# Nanobody substitutions at the surface of a CheW-like domain

## Target and site

The target was a bacterial CheW-like domain-containing protein, and the sequence used may represent a single domain of it.

Target sequence: MEYFTFKANERYFGVEAQFVHRVLEGMPIARVPLVPACYLGLIYYRGDLFDVIDAANLLSSGAKSLNRKDARIVLFKWNQRKLALVPDEIIGLVWFDNIKGDGTVYSHNNFSVRIITPNAVWDSLLELSYGRPSKV

Starting nanobody (VHH): EVQLVESGGGLVQPGGSLRLSCAASGYIFRTSVMGWYRQAPGKGREFVAAIDVLGTTLYADSVKGRFTISRDNSKNTVYLQMNSLRAEDTAVYYCAAIGFLARSNTYWGQGTQVTVSS

A model of the two together, with the target as the first chain:
């Protein structure tokens, strides 16, 4: 299976390449106030709004993302959902045999790559959305 | 309470112009990306334009160059200036206060009808 791999705060992650819709650079991000630290804002791409998430902040507990002026934005689409992640670095496409699903760790070029799914990322974000002020 | 109140809809000839307004509560206005969606009969609701608290704008491809979104922070109001209107712009236009996870935390107005006669 072909996986899109990226780095977030000294850790490596892989997501099935079929979920990657596009990689963008230099997109304006519309800021949403009063959001979790991992939430960077909204972008528009060809008919769709994408929520833009800092991968390091979300996936690497207690991590600080690197400040990158020209960070690339990775768009995911699956089912009827859309998300964008900003990794610290895109590593590339990697083939892994013997797929065992979400949370599986594979060795690649002396790095441990953790497999994640878009649904697991989405569920983590939903848990963070609880407690929005009733006076909003 | 969240309140979004649209106004400015109506009937206009092709090539004409309309300006929509949406007044929001101060808290919602300051904590959201304010925007507009539209829904034509038999179709889904589609994104039109949005503006953040710092003035960054997003536009759907179909309206870019014809529509302009703006905000007046002193009045907690967002505007959509619609120029060069076409029959395909006919829809109910909804004001939206877009939050975290766009569709999960968005507040909607009641809508205002825009009809472009052919």
């Amino acid at each position: 299976m072909e996986y899109f791999t990226f780095k977030a705060n000294e850790r490596y992650f892989g997501v099935e390449a079929q979920f990657v819709h596009r990689v963008l650079e230099g997109m304006p991000i519309a800021r949403v106030p009063l959001v979790p630290a991992c939430y960077l804002g909204l972008i528009y791409y060809r008919g769709d709004l994408f929520d833009v998430i800092d991968a390091a902040n979300l996936l690497s507990s207690g991590a600080k993302s690197l400040n990158r002026k020209d960070a690339r934005i990775v768009l995911f689409k699956w089912n009827q959902r859309k998300l964008a992640l900003v990794p610290d670095e895109i590593i590339g496409l990697v083939w892994f045999d013997n797929i065992k699903g979400d949370g599986t760790v594979y060795s690649h070029n002396n790095f441990s790559v953790r497999i994640i799914t878009p649904n697991a990322v989405w569920d983590s974000l939903l848990e963070l959305s609880y407690g929005r002020p009733s006076k909003v | 309470e969240v309140q979004l109140v649209e106004s400015g809809g109506g009937l206009v000839q092709p090539g004409g112009s309309l300006r929509l307004s949406c007044a929001a509560s101060g808290y919602i206005f300051r904590t959201s990306v304010m925007g507009w969606y539209r829904q034509a009969p038999g179709k889904g609701r589609e994104f039109v334009a949005a503006i953040d608290v710092l003035g960054t704008t997003l536009y759907a491809d179909s309206v870019k160059g014809r529509f302009t979104i703006s905000r007046d922070n002193s009045k907690n109001t967002v505007y959509l200036q619609m120029n060069s209107l076409r029959a395909e712009d006919t829809a109910v236009y909804y004001c939206a206060a877009i939050g975290f996870l766009a569709r999960s935390n968005t507040y909607w107005g009641q809508g205002t009808q825009v009809t472009v006669s052919s």

Numbering is sequential along each chain and follows no antibody scheme. The target site comprised a loop spanning P28 to Y39, strand residues including L42, Y44, L49 and D51, a helix bearing W122, L125 and L126, and the C-terminal tail. Nothing was measured: the structures were predicted, and every outcome was computed from them. Each design was derived from and compared with the best one so far, called the reference.

## Contacts with the target's tail, loop and strands

Y27I, in CDR1, ranked far worse than the starting nanobody. The tyrosine had rested against target K135, whereas the variant could not be placed reliably. A short, branched side chain may have been unable to reach the tail as the ring did.

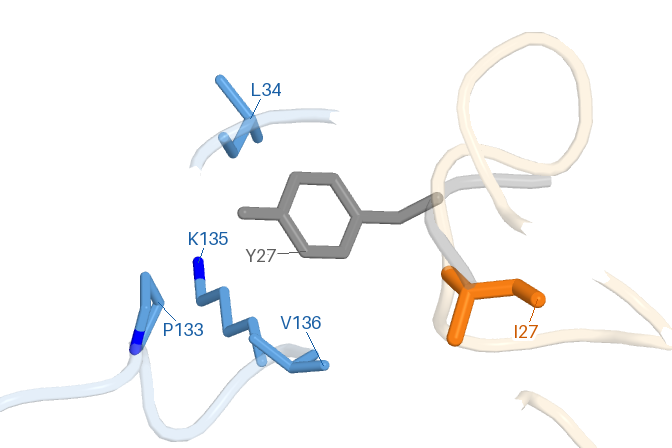
Y27I overlaid on the reference pose, with the old side chain gray, the new one orange and target L34, P133, K135 and V136 blue. The close-ups each come from a single predicted structure, whose polar contacts are dashed; the text counts only contacts that most of the models share.

A102V, in CDR3, was far inferior by the score. The alanine had made no consistent target contact, yet its replacement left the binding mode uncertain. Lost contacts did not explain this, although the loop may have lacked room for a branched residue.

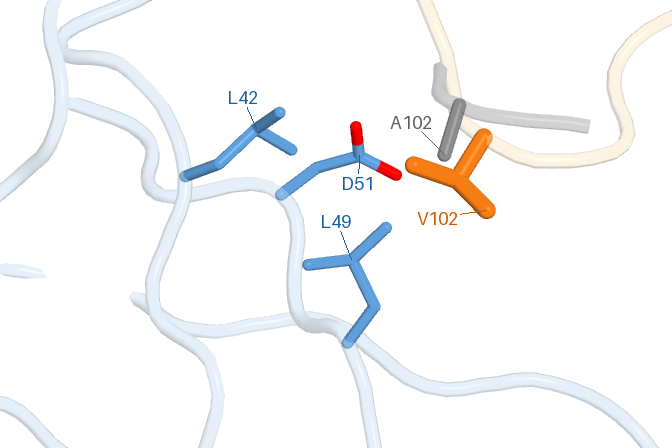
A102V with target L42, L49 and D51.

The I28T/V53T design was much less likely to bind, by the model. Binder I28 had no stable partner, while V53 in CDR2 had lain against target P33, and no dependable complex emerged after the change. A hydroxyl beside the nonpolar proline ring could have been unfavorable, but the two effects were not separated.

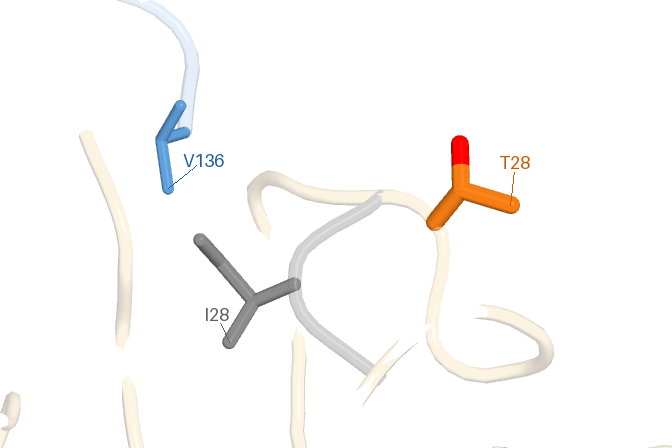
I28T overlaid on the reference pose, with target V136.

L58E/G99N ranked far below the reference. Binder L58 had nestled among target A30, L42, I43 and Y44, and G99 had grazed target V32, Y39 and R132. The variant's placement was unresolved. Either a charge in a hydrophobic patch or the loss of a small, flexible glycine could have been responsible.

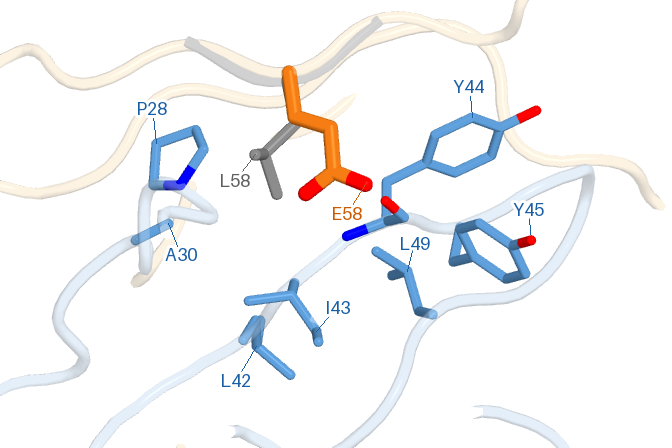
L58E overlaid on the reference pose, with target A30, L42, I43 and Y44.

For Y27I/L58G, the score was far inferior. The substitutions removed both the ring beside target K135 and the leucine against the target strand, and no reliable pose remained. Because Y27I alone had a similar effect, the cost of the glycine was unknown.

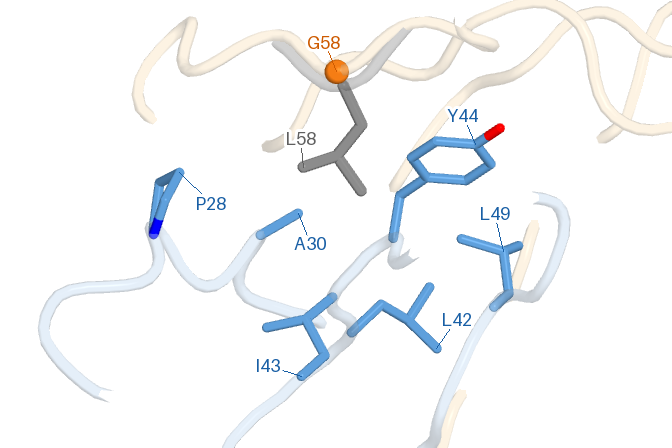
L58G overlaid on the reference pose, with target A30, L42, I43 and Y44.

L58F alone made binding much less likely, by the model. The leucine's contacts with target A30, L42, I43 and Y44 gave way to an uncertain arrangement. Since phenylalanine is also hydrophobic, this patch appeared to select for size and shape as well.

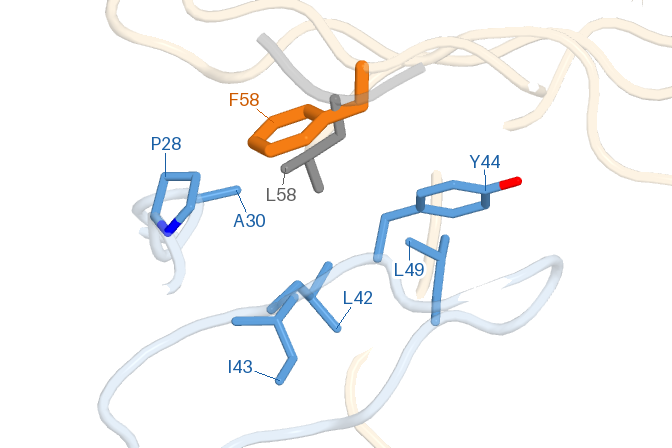
L58F with target P28, A30, L42, I43 and Y44.

V53N ranked far worse. The valine had contacted target P33, and the asparagine variant had no well-defined position on the target. Together with the design containing V53T, this suggested that the proline was better matched by a nonpolar partner.

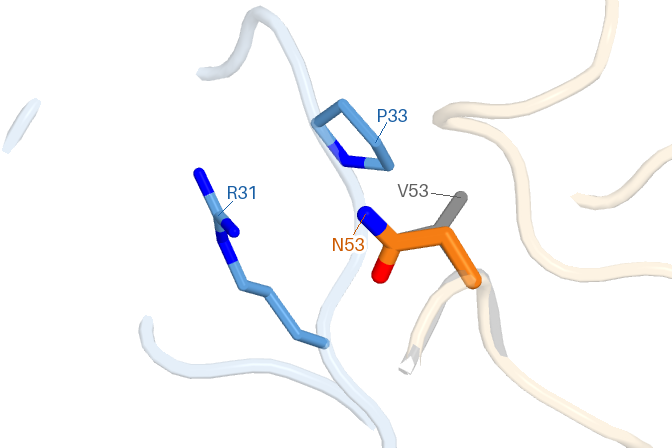
V53N overlaid on the reference pose, with target R31 and P33.

With L58H, the design was greatly inferior by the score. No trustworthy contacts replaced those of leucine with the target's loop and strand. Like phenylalanine, histidine has a flat ring that may have fitted poorly, and it added polarity. The starting nanobody remained the reference.

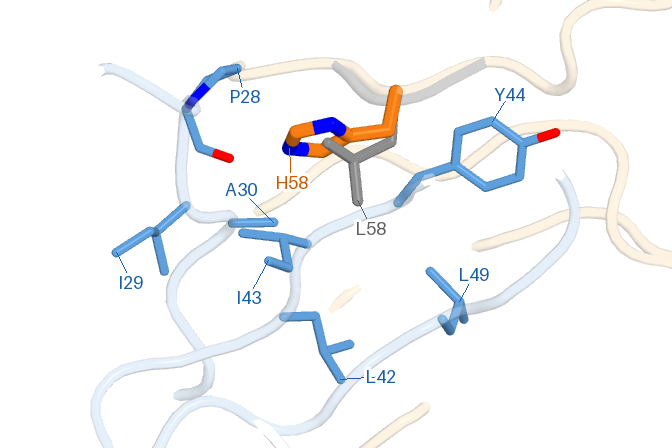
L58H overlaid on the reference pose, with target A30, L42, I43 and Y44.

## Around target R31, L34 and W122

L54R/R103S ranked better and became the reference. Neither original residue had made steady contact with the target. Afterwards, S103 lightly touched target W122, R54 lay near the like-charged target R31, and the backbone of binder D61 lost its hydrogen bond to target Y44. These contacts did not explain the gain. Removing R103 may have relieved repulsion from target R81, but neither substitution was tested alone.

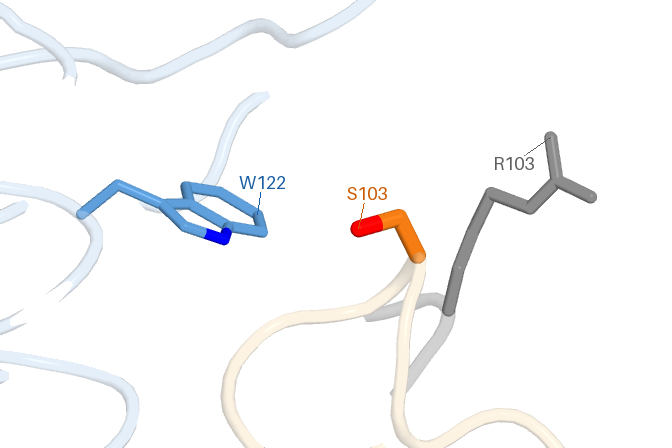
R103S with target W122.

On this background, T31V ranked about the same and was not retained. Valine lay against target L34 just as the similarly shaped threonine had, suggesting that the hydroxyl mattered little. A hydrogen bond from binder S32 to target R132 disappeared without evident net cost.

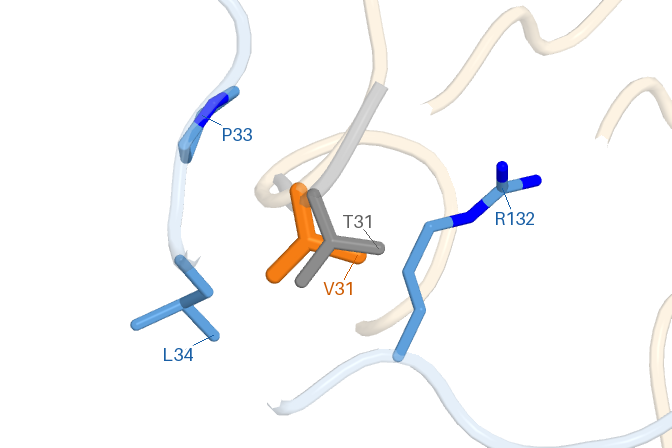
T31V with target P33, L34 and R132.

T31I was about as likely to bind as the reference, by the model. Isoleucine kept the contact with target L34 and added packing and a backbone hydrogen bond to target R132. However, binder A97 lost its backbone hydrogen bond to that arginine, and binder Y107 shifted from it to target S134. Gains and losses apparently cancelled, and T31 was kept.

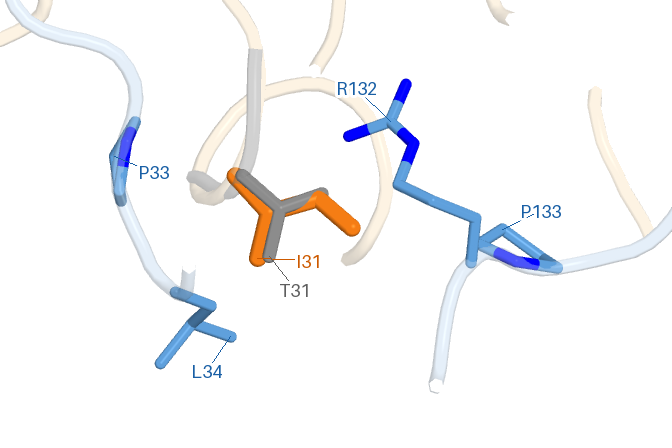
T31I with target P33, L34, R132 and P133.

S103E was superior by the score and was carried forward with R54. Where serine had only brushed target W122, glutamate formed a salt bridge with target R81. Binder T31 also gained contact with target R132. Charge complementarity probably accounted for the gain, consistent with the progression from positive arginine through neutral serine to negative glutamate.

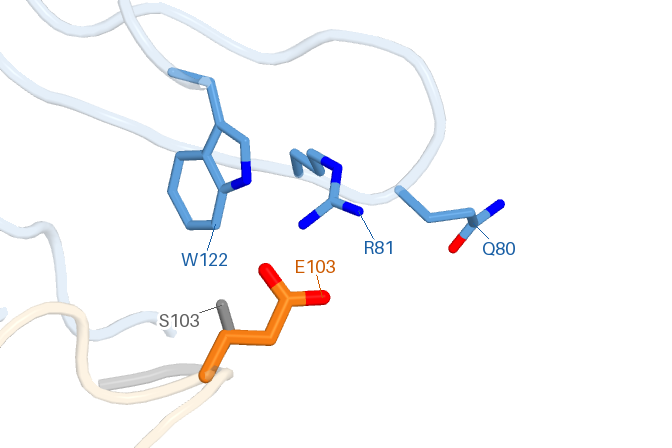
S103E with target Q80, R81 and W122.

## CDR1 and CDR3 at the target's helix and tail

S32D/E103R ranked far worse and was discarded. In the reference, S32 had hydrogen-bonded to target R132 and E103 had paired with target R81; the variant gave no credible complex. Reversing the charge at position 103 presumably cost the salt bridge. The starting nanobody had tolerated R103, however, so the aspartate may also have contributed despite the nearby target arginine.

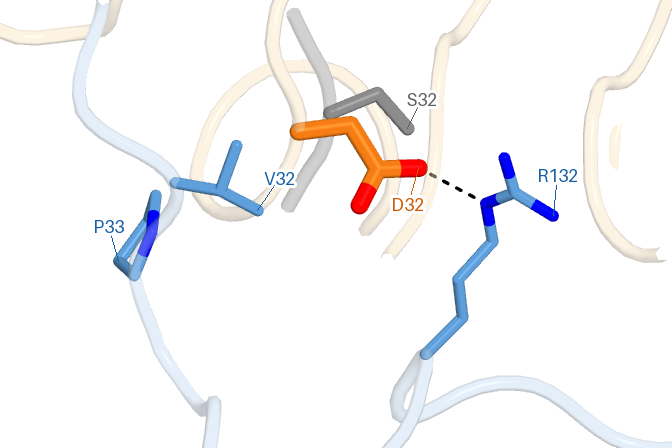
S32D with target V32, P33 and R132.

By the model, Y27R/T56S was much less likely to bind, leaving the reference unchanged. Y27 had by then been resting on target R132 and P133. Arginine kept the P133 contact and hydrogen-bonded to the target backbone at Y130, G131 and R132. Binder position 56 exchanged glancing contacts with target P28, I29 and A30 for one with L34. Binder F100 moved from target Y130 to S129, while binder T31 and L58 lost target R132 and L42, respectively. The new hydrogen bonds thus seemed to accompany a less favorable overall fit, which could not be assigned to either substitution.

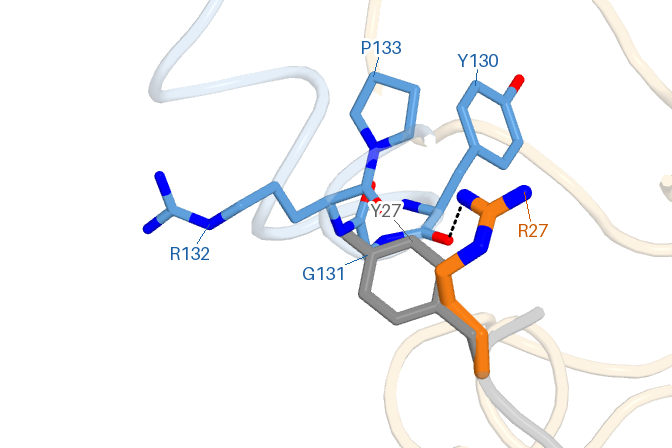
Y27R with target Y130, G131, R132 and P133, the reference binder overlaid on the new pose.

F100P/S104L ranked better and was adopted. F100 had contacted target V35, P36, Y39, L125, L128 and Y130, whereas the smaller proline sat against target V32, V35, Y39 and Y130. S104 had skimmed target L126, and leucine instead packed against target W122. Binder I98 gained target L49, and binder L101 traded packing on target D51 for Y130. Binder L58 lost target L42, and binder N105 lost target Y130. Proline may have stiffened CDR3 while leucine covered nonpolar helix surface, but their separate contributions were unknown.

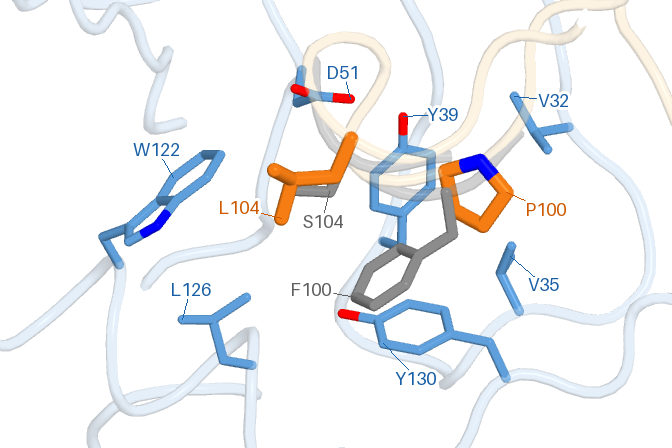
F100P/S104L with target V32, V35, Y39, W122, L126 and Y130.

## The whole interface

The best design overall carried L54R/F100P/R103E/S104L. It ranked far better than the starting nanobody, and its interface was predicted with confidence.

Final sequence: EVQLVESGGGLVQPGGSLRLSCAASGYIFRTSVMGWYRQAPGKGREFVAAIDVRGTTLYADSVKGRFTISRDNSKNTVYLQMNSLRAEDTAVYYCAAIGPLAELNTYWGQGTQVTVSS

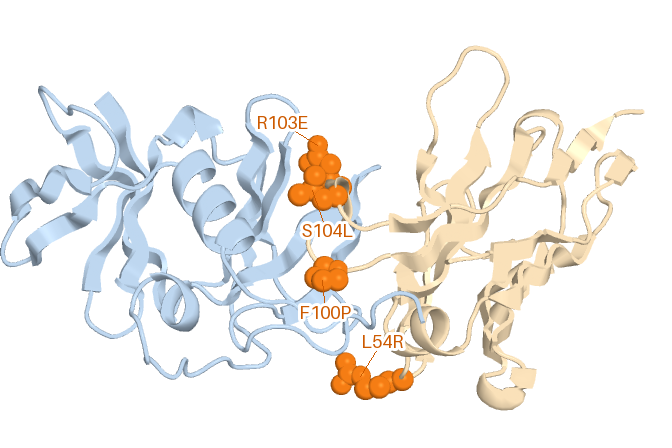
The final complex, with the target pale blue, the binder pale orange and side chains differing from the start as orange spheres.

The predictions favored a close-fitting hydrophobic surface anchored by hydrogen bonds to backbone atoms. In CDR2, this meant leucine at 58 against target A30, I43 and Y44, and nonpolar valine at 53 against target P33. In CDR1, tyrosine was preferred at 27 beside the target's tail, while position 31 accepted threonine, valine or isoleucine. In CDR3, the model favored a small alanine at 102, an acidic residue at 103, and proline at 100 together with leucine at 104. The salt bridge from E103 to target R81 was not among the final contacts, so its persistence was uncertain.

Several unvaried binder residues also carried the modelled interface. F47 and I98 covered the target strands, L101 lay on the helix while its backbone bonded to target D51, and D52 bonded to the backbone of target R31. Binder A97 and N105 held target R132 through their backbones, alongside the hydrogen bond from S32.

The predictions disfavored rings at binder position 58, asparagine at 53, valine at 102 and isoleucine at 27. Glutamate or glycine at 58, threonine at 53, aspartate at 32 and arginine at 27 or 103 also appeared best avoided, although each was introduced only alongside another substitution.